The target was the bacterial mRNA interferase RelE.

Target sequence: MSWDVKYLPEALEDLRKQDGSQKILIRKAIQKVCKNPLPENEGGYGKLLGNKNSTNLSGFLKIKLRGAGLRIVYQLIRHNDNMLIVVIGAREDDEVYEAAQKRITKHDL

Starting nanobody, numbered sequentially along the chain: QVQLQESGGGLVQAGGSLRLSCAVSGSDITIQLMDWYRQAPGKQRELVASLAINGRTTYADSVKGRFTITRDNAKNTVYLQMNSLKPEDTAVYYCHALIAPASSRLFIDQYWGQGTQVTVSS

Predicted structure:
């Protein structure tokens, strides 16, 4: 049973900025992961995030798109089986994780 | 309440054409992205074509040059023109949309249609 996928407005803008081949890869990855977005230690596809450097992302998860150099940061809303996409971005210089922290604060996530 | 309704599927000979339609119902919505997906028996659902609010399109390699996605904003309807159809295009085709409600700062939700069958005979 697949989880419902929701996007922050900023995450949709992240998706819109990608070129066509990267959009296809991102969409495919989300469609795969939403079938079981739980953390890996609960049998799902999600990689847990934690507190590192200047960010506190404990309770959030990521998907790695190694061939594209991209990360997708998301949150599970377990009570109604929602997968909330927070950021889609490049992994370099931890920009994706800094953006996630800003959006979490902005939207009181 | 948002609903997506596909139409235009059917049986067609290889080399033929079909045009699928997806009507989006609902008030006070902003459609951010409209897509067509397809799912053949025993296979995973795959993205076929995507049309963003800014007019930018994306196509799967298997359909480039043969399929065209378009939108009629006045009718909130997206179309998929499918030309030069092959038996490999046989699938259930699903309309999909990312929609923001205009009245609040709610998250952007995804919506799926029920699907329409396309069968391409050799």

Nothing was measured at the bench; all structures and effects described here are computational predictions.

The first candidate carried Q32E in CDR1, where the glutamine rested against target L12. In its presence, predicted binding was diminished. The model could not place the complex reliably, so the cost of the added charge went unexplained, and the starting design remained the parent.

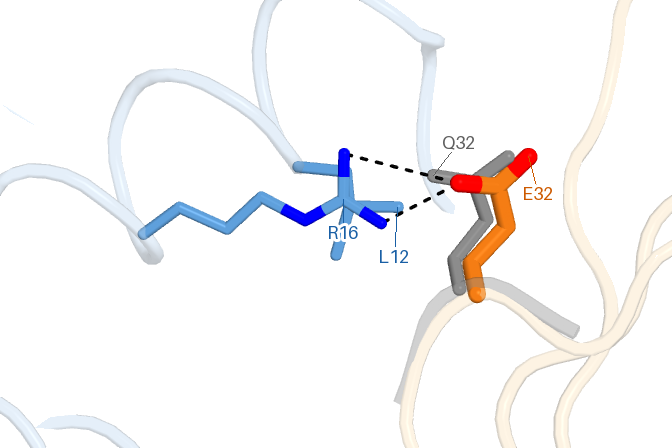
Q32E near target L12 and R16, with the old side chain in gray, the new one in orange and target residues in blue. The close-ups each come from a single predicted structure, whose polar contacts are dashed; a bond that most other predictions lack is treated as absent in the text.

D35E/T58H/D109N altered the binder's salt bridges to target R27 (from D35) and K6 (from D109), along with T58, which lay against target G20 and I24. Following these replacements, the nanobody was predicted to bind far more weakly. No dependable binding mode emerged, and no single replacement could be blamed.

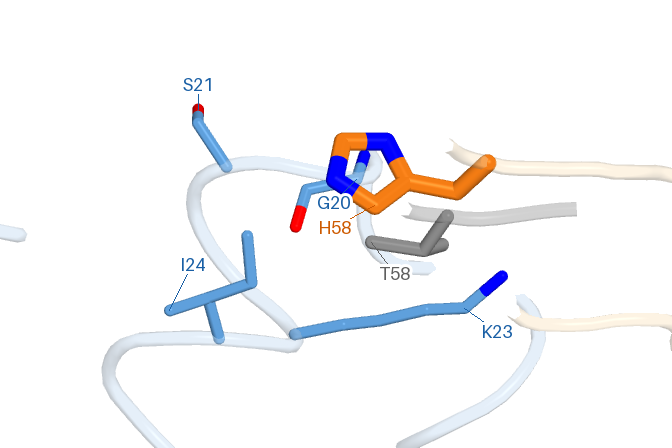
T58H with target G20, S21, K23 and I24.

L106G removed a CDR3 side chain that had no lasting contact with RelE. Against the parent, this candidate won on predicted affinity and took its place. The glycine made no steady contact either, while binder I108 lost touch with target P9 and binder Q110 with target V5. The contacts did not explain the gain, though glycine may have allowed the loop a more comfortable backbone shape.

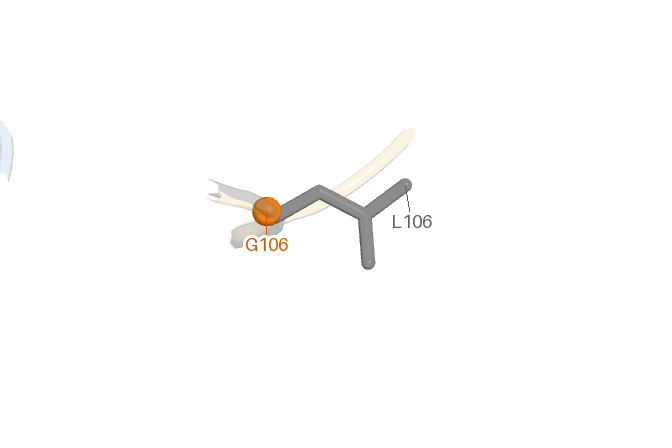
L106G, with no target residue close enough to draw.

T58S took a methyl group from the CDR2 threonine lying against target G20 and I24. With this replacement, modelled binding was greatly diminished. The complex no longer settled into a credible arrangement. Serine keeps the hydroxyl, so the methyl probably mattered, either by fitting against the target helix or by steadying its own strand.

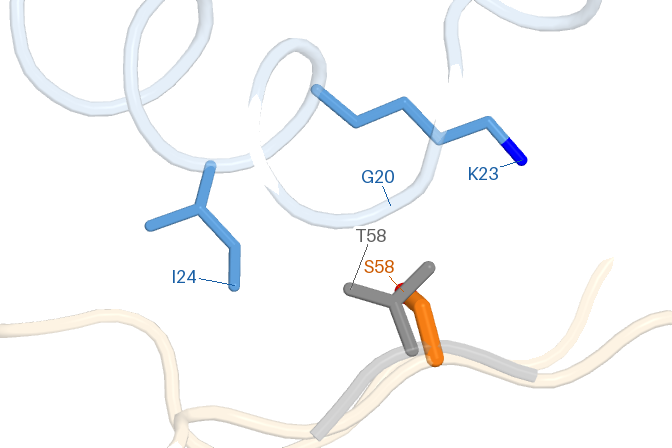
T58S with target G20, K23 and I24.

Q32R/F107Y/I108D spanned two loops. In the parent, Q32 touched target L12 and hydrogen-bonded to R16, F107 nestled against target K6, L8 and L84, and I108 leaned on target Y7 and L12 while sharing a backbone hydrogen bond with Y7. After these replacements, the nanobody was expected to bind much more weakly. Its placement became uncertain. An arginine near target R16, an extra hydroxyl among leucines and a carboxylate on a hydrophobic patch were all plausible liabilities, but could not be separated.

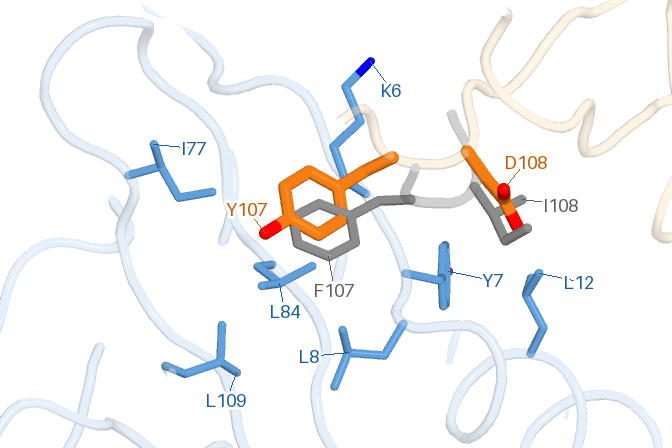
F107Y and I108D with target K6, Y7, L8, L12, I77, L84 and L109.

D35G deleted the binder carboxylate paired with target R27. The candidate lost heavily to the parent on computed affinity. It gave no trustworthy complex, which suggested that this salt bridge was an anchor, although glycine could also have loosened the nanobody's strand.

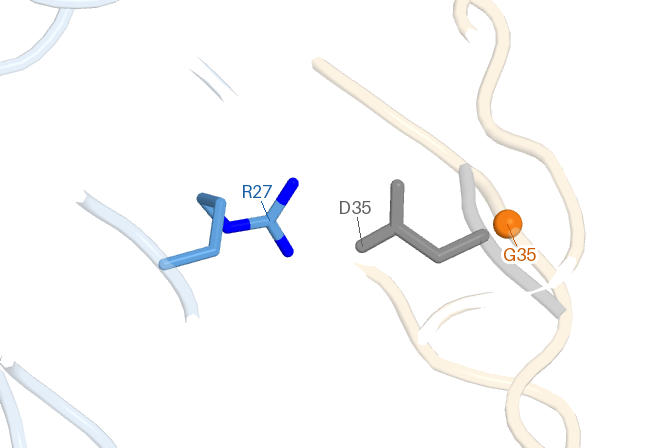
D35G laid onto the earlier design's pose, beside target R27.

I108R replaced the CDR3 isoleucine that sat against target Y7 and L12. In its presence, predicted binding fell sharply. The model found no convincing way to dock it. Like the earlier aspartate, arginine brought charge to a nonpolar patch, and may also have disturbed the backbone pairing with target Y7.

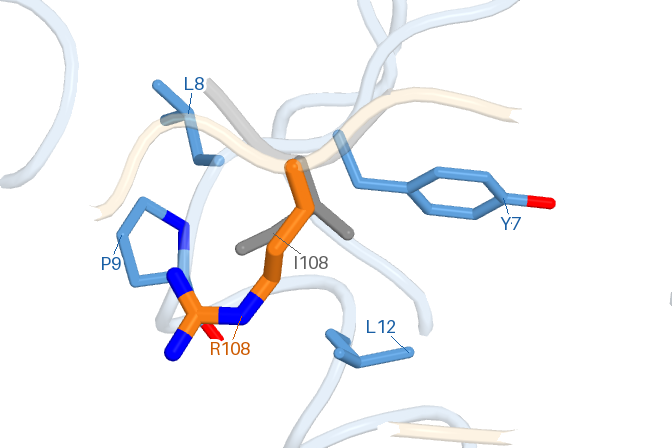
I108R laid onto the earlier design's pose, with target Y7, L8, P9 and L12.

S50I enlarged a CDR2 serine that only grazed target R27. Following this replacement, the nanobody bound far more weakly in the model. The isoleucine reached target K23, and binder L47 came to rest on target I24 and R27. These extra contacts did not account for the loss; possibly the branched side chain crowded the neighborhood of the R27 salt bridge.

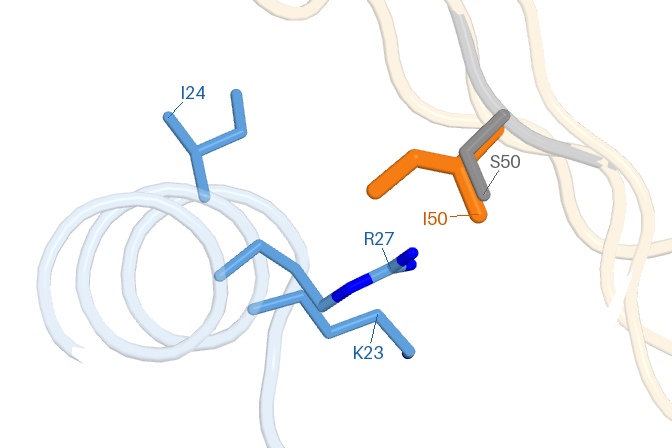
S50I with target K23, I24 and R27.

D109I removed the CDR3 aspartate that lay along target K6 and paired with its charge. This candidate roughly tied the parent on predicted affinity and was not kept. The isoleucine still touched K6. Binder S50 gained a hydrogen bond to target R27, binder F107 and I108 reached target P9, and binder T58 left target G20. The K6 salt bridge seemed dispensable, unless these shifts made up for it.

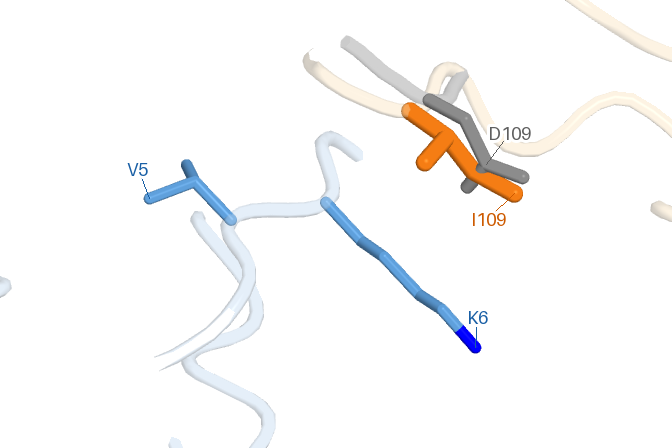
D109I with target V5 and K6.

A52E put an acid in place of a CDR2 alanine that made no consistent contact with RelE. In its presence, predicted binding was greatly enhanced, and the candidate became the parent. E52 formed a salt bridge with target K23, binder R56 hydrogen-bonded to the backbone of target R16, and binder Q110 regained target V5. The glutamate probably supplied a countercharge for a lysine that, in the starting design, had faced the like charge of binder R56.

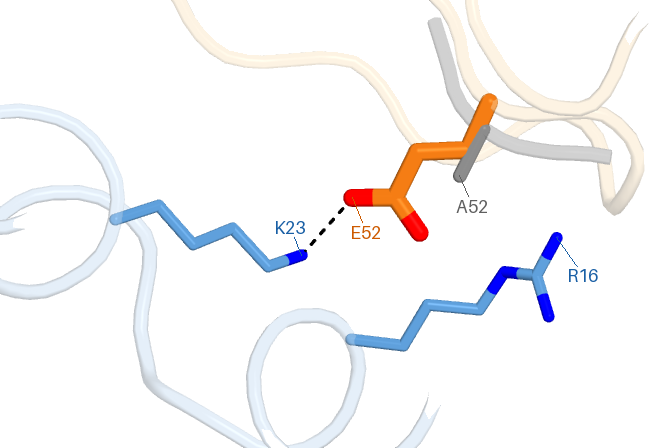
A52E with target R16 and K23.

Q32E returned on this new parent, whose glutamine touched target L12 and hydrogen-bonded to R16. After the replacement, the nanobody was expected to bind about as strongly as before, and the parent stayed. E32 kept L12 and engaged R16 through a salt bridge and a backbone hydrogen bond. Trading an existing hydrogen bond for a charge pair apparently added little. The contrast with the first candidate suggested that the improved parent tolerated the acid better.

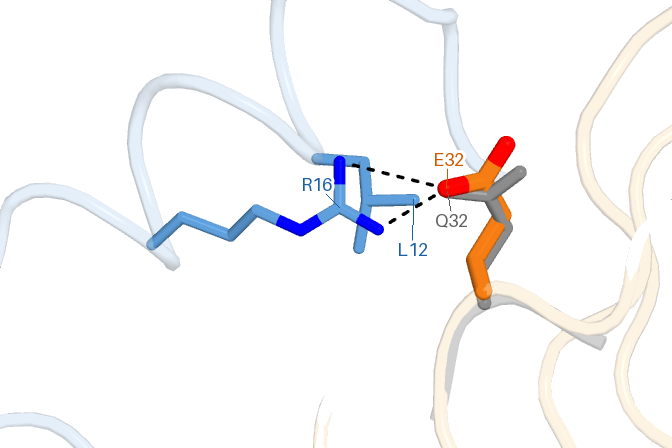
Q32E with target L12 and R16.

D109N, now alone, neutralized the binder aspartate paired with target K6. Against the parent, the candidate drew about level on modelled affinity and was set aside. The asparagine hydrogen-bonded to K6. As with isoleucine, giving up the charge cost little, perhaps because solvent already screened that salt bridge.

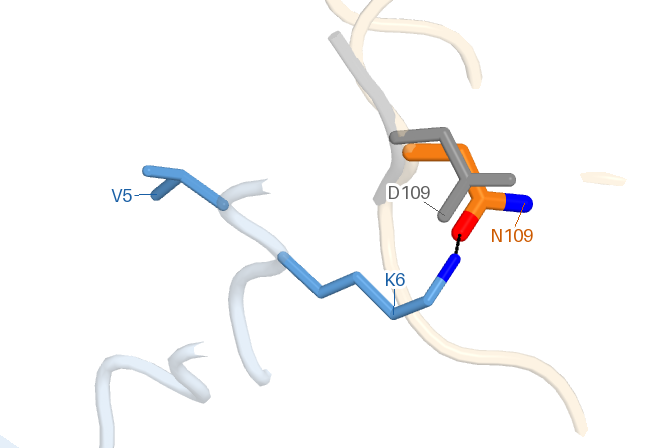
D109N with target V5 and K6.

D28G/L33I/D109N combined that replacement with two in CDR1, where D28 had no regular target contact and L33 just brushed target R27. With all three, predicted binding was enhanced, and they were carried forward as the new parent. G28 stayed clear of RelE, I33 settled against target L12, and N109 again hydrogen-bonded to target K6. Since D109N alone had been neutral, the gain probably involved CDR1, through new hydrophobic packing, a more flexible loop or both.

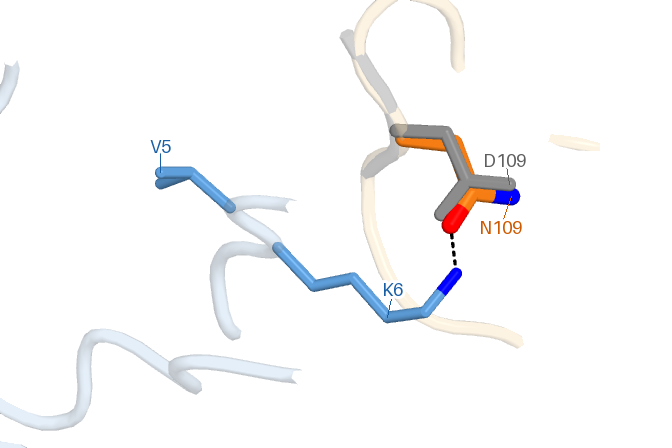
D109N with target V5 and K6.

R56I removed the CDR2 arginine whose positive charge sat close to target K23. Following this replacement, computed binding was about as strong as before, so the parent was retained. The isoleucine only skimmed K23, and binder I33 lost its contact with target L12. Any repulsion may already have been softened by binder E52.

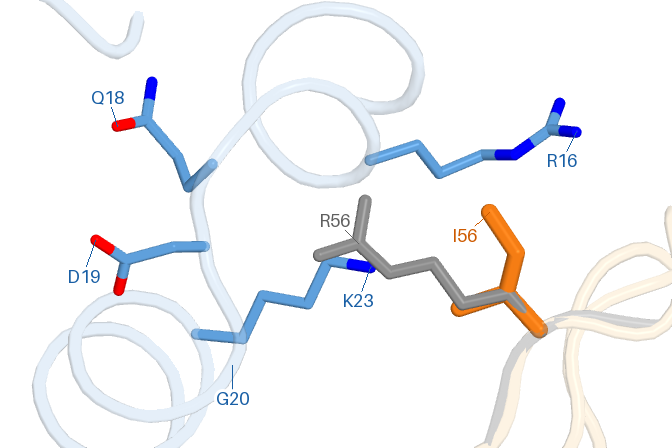
R56I with target R16, Q18, D19, G20 and K23.

D35Q/I53M/F107M changed the binder's salt bridge to target R27, an isoleucine at the fringe of target R16, and the ring set against target K6, L8 and L84. The candidate trailed the parent by a wide margin on predicted affinity. No reliable complex was obtained. Losing the D35 charge was a likely contributor, given D35G, but the methionines could not be cleared.

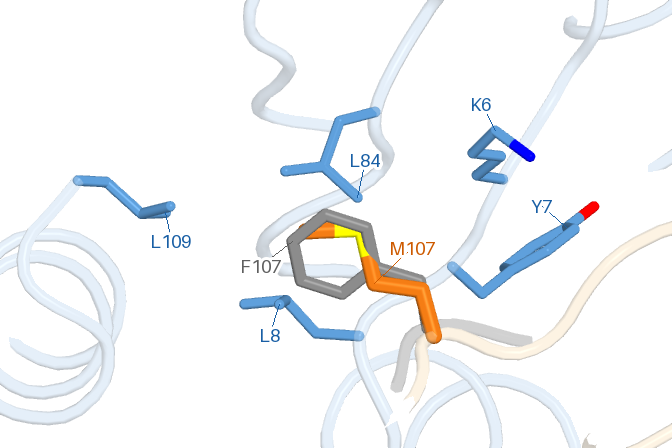
F107M with target K6, Y7, L8, L84 and L109.

R56N put a small, neutral polar group in place of the binder arginine near target K23. In its presence, predicted binding was essentially unaffected, and the parent was unchanged. The asparagine held no persistent contact with RelE. Arginine, isoleucine and asparagine had fared alike, suggesting that this side chain contributed little overall.

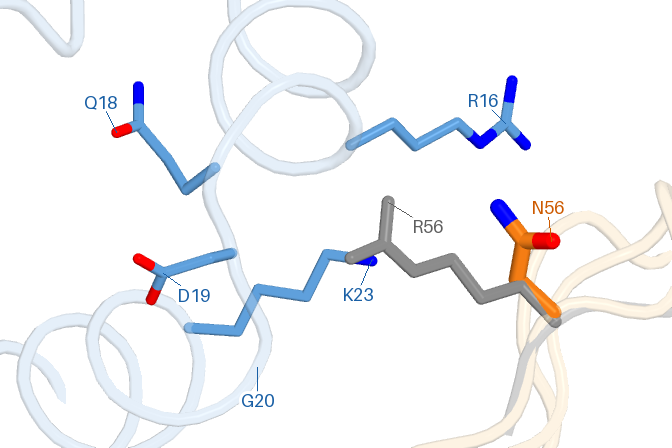
R56N with target R16, Q18, D19, G20 and K23.

The best design was D28G/L33I/A52E/L106G/D109N, with a confidently modelled interface and far stronger predicted binding than the starting nanobody.

Final sequence: QVQLQESGGGLVQAGGSLRLSCAVSGSGITIQIMDWYRQAPGKQRELVASLEINGRTTYADSVKGRFTITRDNAKNTVYLQMNSLKPEDTAVYYCHALIAPASSRGFINQYWGQGTQVTVSS

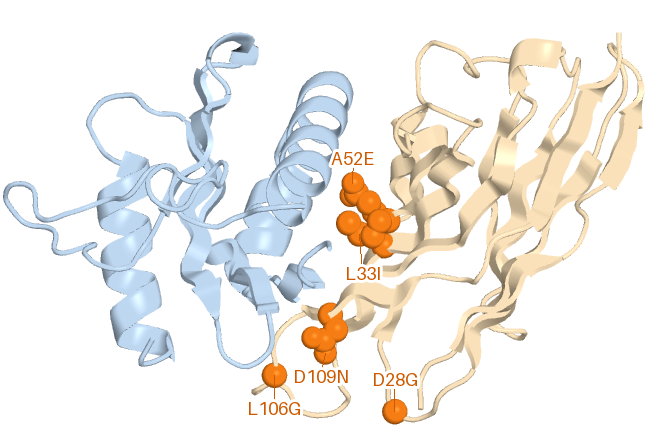
The whole final complex, with the target in pale blue, the binder in pale orange and side chains differing from the start as orange spheres.

Overall, the predictions favored acids facing RelE's basic helix: binder D35 on target R27, alongside a hydrogen bond from binder Y37, and binder E52 on target K23. They favored threonine at binder 58 against target G20 and I24, and a small residue at binder 50. In CDR3 they favored a hydrophobic I108 on target Y7 and L12, with its backbone paired to Y7, and glycine at 106. Binder F107 on target K6, L8 and L84, and I33 on target L12, belonged to the preferred design, but neither was tested alone. Binder positions 56 and 109 were permissive, and an acid at 32 offered no advantage. The changes to avoid, by these predictions, were removing the D35 carboxylate, trimming T58, adding branched bulk at 50 and placing a charge at 108.